User: A tryptophan sits beside a tyrosine in one loop of my target, a bacterial N-acetyltransferase. The binder is an antibody Fv, numbered sequentially along each chain.

Target: MEIKRGDYWLTDQKEKMDLSVIHSLLTSVYWAEGRSFETVKLSVENSYCLALFHKTQQIGFARVITDYCTLAYLCDVFILPQFQGQGLGKWLIQNVLNSDRLKAVQKFMLATGDAHGLYAQFGFGRLKHPEIYMELKK

Starting design: VH: EVQLQQSGAELVRAGSSVKMSCKASGYEITGRNINWVKQRPGQGLEWIGYIHPFDDSAKYNEKFKGKTTLTVDKSSSTAYMQLRSLTSEDSAVYFCARWPGIGFGPNDNYWGQGTTLTVSS VL: DISMTQGTSSLSARLGDRVTISCRASQDIFFFLNWYQQKPDGTVSLLIYYAPVLQSGVPSRFSGSGSGTDYSLTISTLEQEDIATYFCQQPRRSPYTFGGGTKLEIK

Structure prediction before any mutation:
């Protein structure tokens, strides 16, 4: 898949994604700090990904942990700060949600500390039953 | 308006401990680390570590691991830094700060006013 | 660790001059470069982040540029209120290191 909007374009073709840029940007956030290049590579290989470009430069990324048919977990979403404020974040998320690869998925989940307003525009809401979710932290 | 307000100046004896605070006020401060920075007279700025208010995870500059403990009280929106086994080299101004990340949340970037610590022998 | 080096520790200029302060990283920091202003009263504020992005409320006479390991802060027309110490910082990899600072004075 390749979708254009002026000099901006989106692709889900992993061979076109810049793993060095992805690694550099992800390891600037607290939950991914210290994540190895090999871990980033494996996570990209084993997920559905959408990359955002301006001309030849990768400027954004989104990753979906999924089996393509039941559940999708949206994570690792970023756009370089100098490209924010132009509707590109909405465009990236819209194309993740509308991807033909994910058309069978009925439930999308994510976690955000500070972007609730953005995701609410796409129909994300608080968990209806948060009490049924558990985690094990190793 | 988001502000980081730090506790007042401290004068303490060498060998003791001190705990200083950094209170966030205004709107919610979720999604961003609270960093701590040291500035000694005649020396530059030095990153101590951060704490993330969401899950209390902390990361330290190795230079400060045995010296410092970072905590946060989410109910009061207050971050704390404890310094232990104080020496004269700990005399400095200490800042808490939030700077930009690459996420989509509000890009509020603030430094506290600083807390001056003087360690007497 | 990524070390940050500012070209000079102090700089004198006249009102109205164009001033450029340099900052070099020991390795590529991929535009992860912030500029801070510390006023004489000790107040620290963000001017520029991620290399060229001007912080909201900062006068347009301030600009940032650079890539890779070499970055700069420019004040196009120096004003009295710009007397301060300027620090660069890389927020790319912990420990998040700062340059040594450049003290700017009016001559």

Advisor: Every structure and binding outcome here is a computational estimate, and none has been measured. The starting design has no reliably predicted binding mode, and it is the running best until a step improves on it.

User: Does heavy F104H + light S94D gain or lose affinity?

Advisor: It loses predicted affinity and is set aside. The mutations make the third loop of each chain more polar, but neither design docks convincingly, so contacts cannot explain the drop.

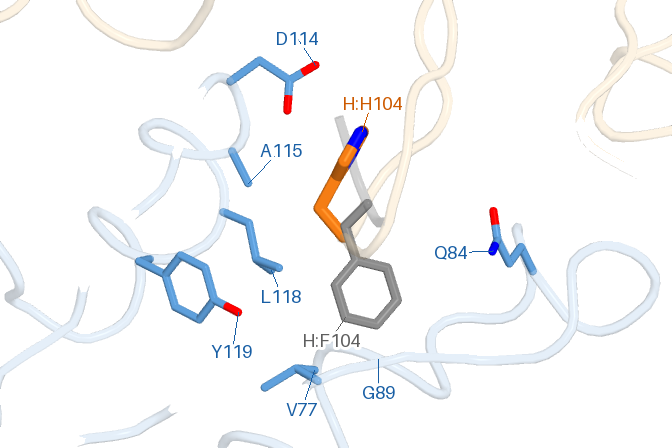
Heavy F104H near target Val77, Leu118 and Tyr119, with the old side chain gray, the new one orange and target residues blue. The close-ups each come from a single predicted structure, whose polar contacts are dashed; the discussion ignores those that don't recur across predictions.

User: Classify the effect of heavy G31D + light Y50K + light Y96G on binding.

Advisor: Decreased, as modelled. Two light-chain aromatic rings go and two charges arrive, but with the pose still uncertain, the cause is unclear. The start remains the running best.

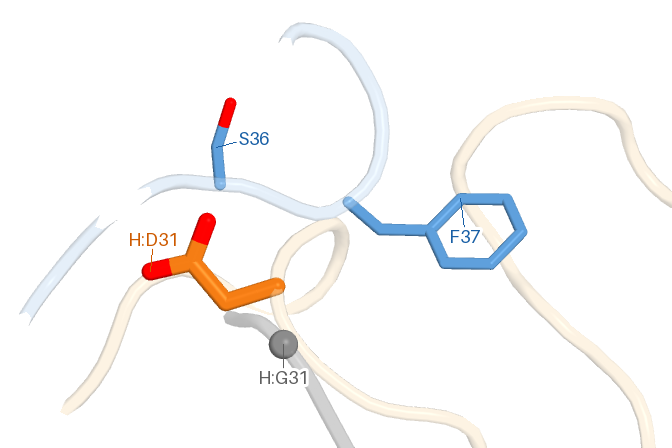
Heavy G31D near target Ser36 and Phe37, with the old binder laid onto the new pose.

User: Does heavy N33P + heavy I102L + light S94T disrupt association?

Advisor: No, predicted association is promoted, and a credible pose emerges. Heavy Leu102, in CDR-H3, rests against target Val29 and Pro81, a nonpolar surface suited to leucine. Light Thr94, in CDR-L3, touches and hydrogen-bonds to target Glu33, while heavy Pro33 makes no consistent contact. The credit cannot be divided, and all three carry forward.

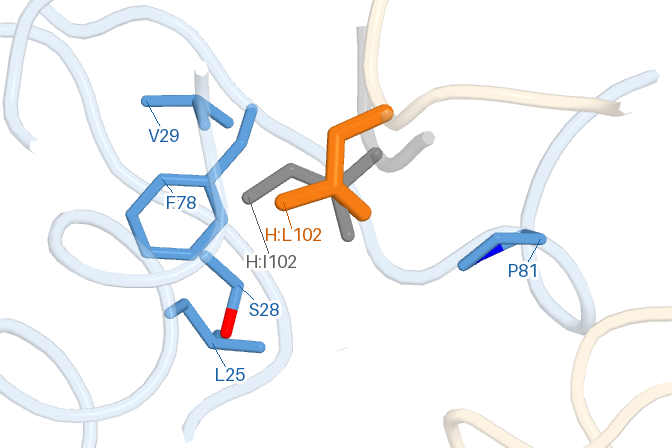
Heavy I102L among target Leu25, Val29, Phe78 and Pro81.

User: Is binding lost with heavy G31D + heavy R32H + light F31D?

Advisor: Yes, predicted binding declines sharply and the pose becomes unreliable. In the running best, heavy Gly31 and Arg32 graze target Asp114, and light Phe31 brushes target Gln82. Adding an acid and removing a positive charge beside that aspartate may be unfavorable, though no mutation is tested alone. None is kept.

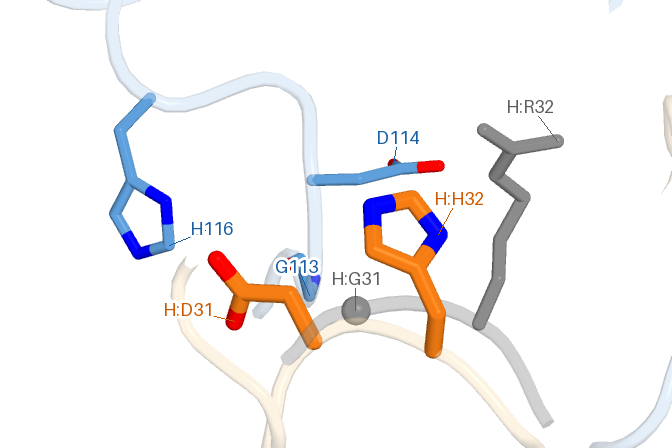
Heavy G31D + R32H near target Gly113, Asp114 and His116, with the variant laid onto the earlier pose.

User: How does binding shift, if at all, with heavy H52L?

Advisor: It shifts upward in the prediction, so Leu52 joins the running best. Both side chains at this CDR-H2 position lie against target Tyr30, but leucine may fit the ring better. Heavy Pro33 now meets that tyrosine too, and heavy Thr30 and Arg32 settle against target Asp114. These gains appear to outweigh a lost hydrogen bond from heavy Asp55 to the tyrosine.

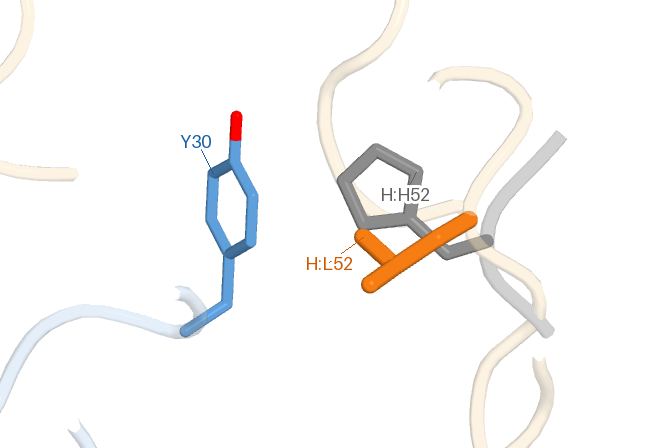
Heavy H52L beside target Tyr30.

User: Tell me whether heavy S57E + light P52N gains or loses affinity.

Advisor: It gains predicted affinity, and both mutations are kept. Neither old residue has a lasting contact. Heavy Glu57, longer and charged, forms a salt bridge with target Lys137, and light Asn52 hydrogen-bonds to target Gln82. Either or both could account for the gain, which comes despite heavy Phe54 leaving target Ala111 and Thr112.

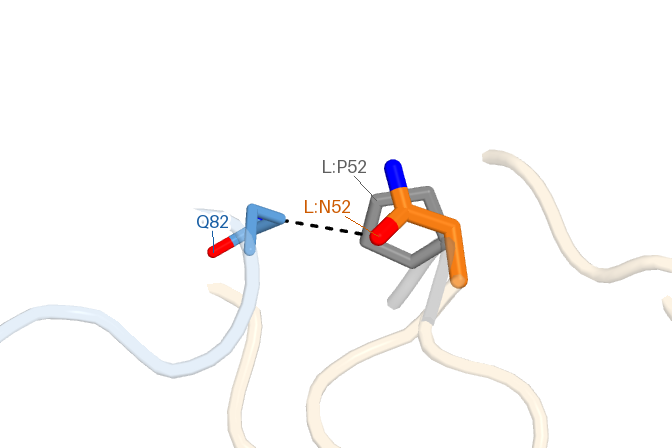
Light P52N beside target Gln82.

User: How would you classify heavy F104I + heavy N107S + light P91S?

Advisor: Predicted binding is essentially unchanged, so the running best stands. Heavy Phe104 occupies a largely hydrophobic patch including target Val77, Phe78, Ile79 and Leu118. Isoleucine keeps Val77 and Leu118 but trades others for Ile93 and Tyr119. Both serines only skim the target. Hydrogen bonding to target Gln84 passes from the backbone of heavy Leu102 to that of Gly103, so gains and losses may cancel.

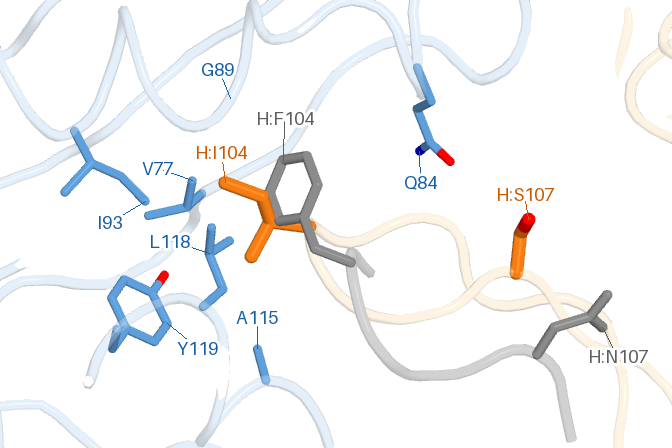
Heavy F104I + N107S near target Val77, Gln84, Ile93 and Leu118.

User: Does heavy R32Y + F104N disrupt association?

Advisor: Yes, predicted association is severely disrupted, leaving no dependable pose. Tyrosine cannot replace heavy Arg32's salt bridge with target Asp114, and small, polar asparagine is a poor match for the patch around heavy Phe104. Either could explain the fall, and both are discarded.

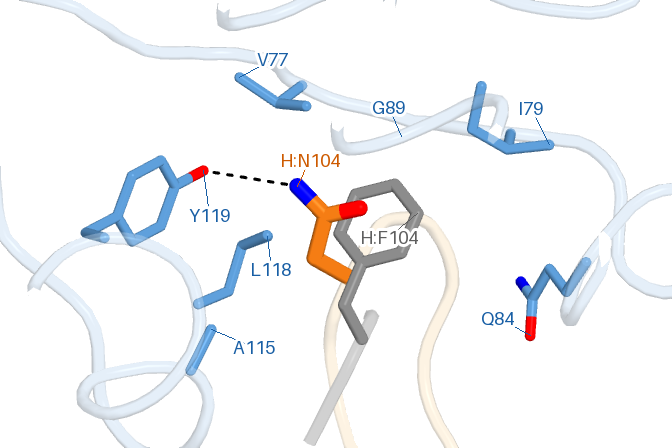
Heavy F104N near target Val77, Ile79, Leu118 and Tyr119.

User: Is binding lost with heavy L102I + heavy G105D + light R92P?

Advisor: Yes, modelled binding falls steeply, and the variant cannot be placed with confidence. In the running best, which stays, heavy Leu102 nestles among target Leu25, Val29, Phe78 and Pro81, where isoleucine's different branching may fit poorly. Heavy Gly105 lies near target Asp114, which might repel a short acid. Proline also cannot supply light Arg92's hydrogen bonds to target Ser24 and Ser28. These explanations cannot be separated.

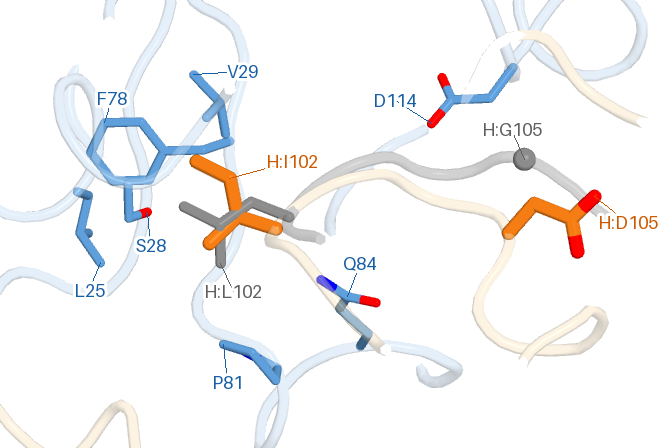
Heavy L102I + G105D near target Leu25, Val29, Phe78 and Asp114.

User: Which way, if any, does light V53L + R92L + R93Y move binding?

Advisor: Far downward in the prediction, with no trustworthy pose, so nothing is kept. Light Val53 sits against target Pro81 and Gln82, while light Arg92 and Arg93 hydrogen-bond to target Ser24, Thr27 and Ser28. Losing both long donors along that polar helix is a plausible cause, though the bulkier Leu53 could contribute.

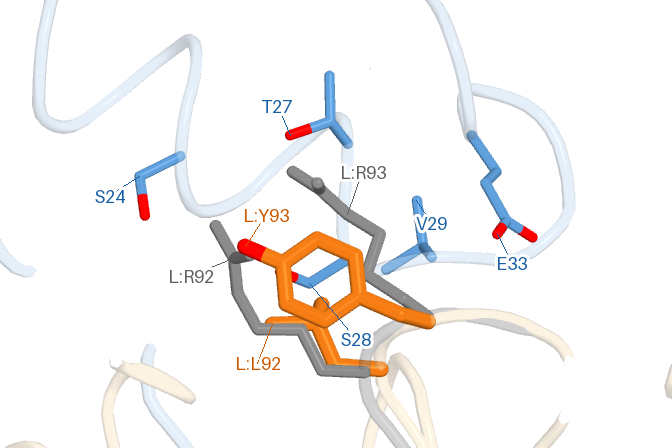
Light R93Y + R92L near target Ser24, Thr27, Ser28 and Glu33, with the variant laid onto the earlier pose.

User: Does heavy T30D gain or lose affinity?

Advisor: Neither; predicted affinity is about the same, and threonine stays. Both residues touch target Asp114. Heavy Arg32 loses its salt bridge to that aspartate while the backbone of heavy Gly105 gains a hydrogen bond to it. An acid nearby is thus tolerated here, and the bridge alone does not seem indispensable.

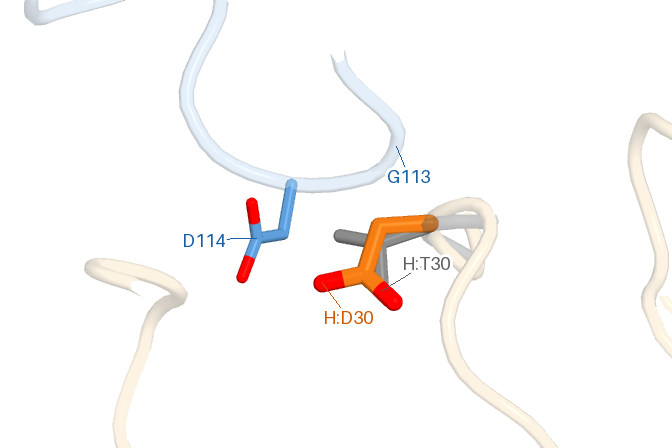
Heavy T30D beside target Gly113 and Asp114.

User: Classify the effect of heavy F54R + F104I.

Advisor: Roughly unchanged, as computed, and the running best holds. Heavy Phe54 touches target Gly113, whereas arginine lies against target Tyr30 and hydrogen-bonds to it. Heavy Ile104 retains target Val77, Ile79 and Leu118, and the neighboring backbone gains bonds to target Ile79 and Gln84. New hydrogen bonds do not guarantee a better design.

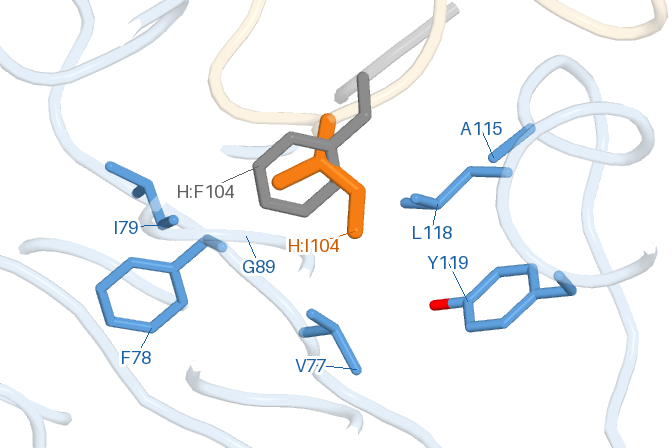
Heavy F104I near target Val77, Ile79 and Leu118.

User: Does heavy F104I + light P91S disrupt association?

Advisor: No, predicted association is largely unaffected, and neither mutation carries forward. Heavy Ile104 covers target Val77, Phe78, Ile79 and Leu118, again suggesting that a nonaromatic hydrophobe can serve. Light Ser91, like proline, just brushes target Ser28. Light Arg93 gives up its bonds to target Thr27, and light Arg92 switches from target Ser24 to that threonine.

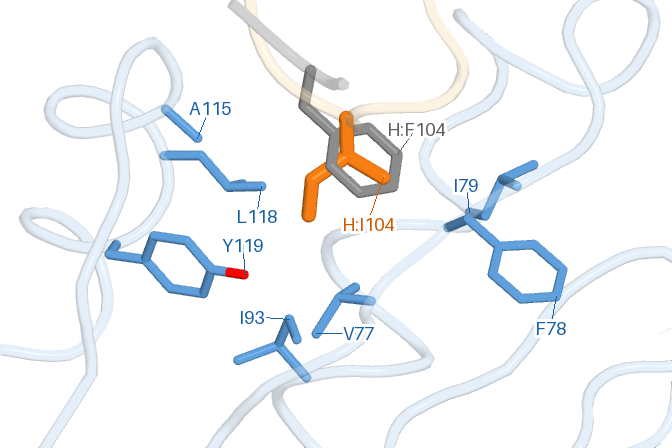
Heavy F104I near target Val77, Phe78, Ile79 and Leu118.

User: Is binding lost with heavy G101E + heavy G105E + light P91S?

Advisor: No, predicted binding is gained, and all three enter the running best. Where heavy Gly105 grazes target Asp114 and Ala115, glutamate hydrogen-bonds to the backbone of target Gly85 and leans on Leu118. Its extra length over aspartate may allow that reach. Heavy Gly103 now bonds to target Ile79 and Gln84, and heavy Phe104 adds target Tyr119, although heavy Leu102 and light Arg92 and Arg93 each lose a hydrogen bond. Heavy Glu101 and light Ser91 make only glancing contacts, so Glu105 is the likeliest contributor, but it is not tested alone.

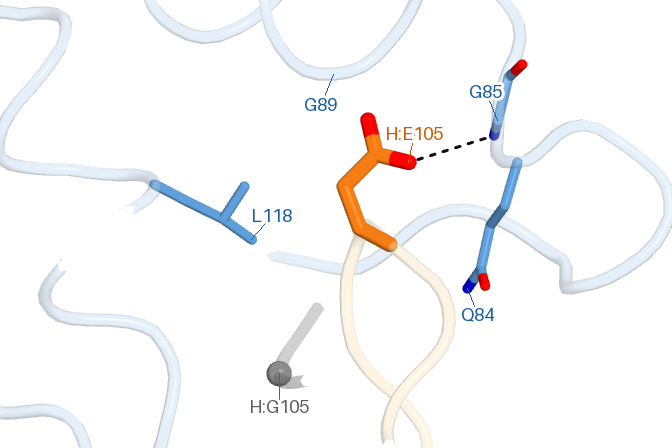
Heavy G105E near target Gln84, Gly85, Gly89 and Leu118, with the old binder laid onto the new pose.

User: Which design is best overall?

Advisor: That last one, with a confidently modelled interface and far better predicted binding than the start. It carries heavy N33P + H52L + S57E + G101E + I102L + G105E and light P52N + P91S + S94T.

Final design: VH: EVQLQQSGAELVRAGSSVKMSCKASGYEITGRPINWVKQRPGQGLEWIGYILPFDDEAKYNEKFKGKTTLTVDKSSSTAYMQLRSLTSEDSAVYFCARWPELGFEPNDNYWGQGTTLTVSS VL: DISMTQGTSSLSARLGDRVTISCRASQDIFFFLNWYQQKPDGTVSLLIYYANVLQSGVPSRFSGSGSGTDYSLTISTLEQEDIATYFCQQSRRTPYTFGGGTKLEIK

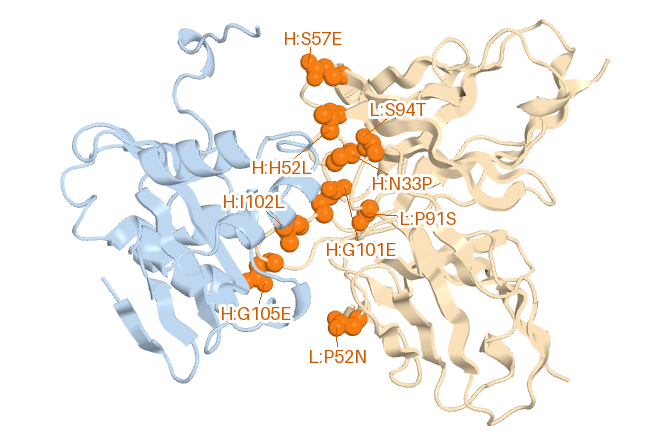
The whole final complex, with the target pale blue, the binder pale orange and side chains that differ from the start as orange spheres.

User: What does this target want from a binder?

Advisor: The predictions favor a hydrophobic CDR-H3 tip: leucine at heavy 102 against target Leu25, Val29, Phe78 and Pro81, and phenylalanine at heavy 104 against target Val77, Ile79 and Leu118, where isoleucine also appears tolerated. Heavy Gly103 and Glu105 anchor that tip with hydrogen bonds. Heavy Leu52 and Pro33 cover target Tyr30, while light Tyr49, Tyr50 and Val53 surround target Pro81.

Around this core, they favor complementary polar groups. Heavy Arg32, Glu57 and Lys59 pair with target Asp114, Lys137 and Glu33, respectively. Light Arg92 bonds to target Ser24, Thr27 and Ser28, light Thr94 to Glu33, and light Asn52 to Gln82.

They disfavor polar residues at heavy 104, isoleucine at heavy 102, and replacing heavy Arg32 or light Arg92, although each of those warnings rests on mutations made in combination.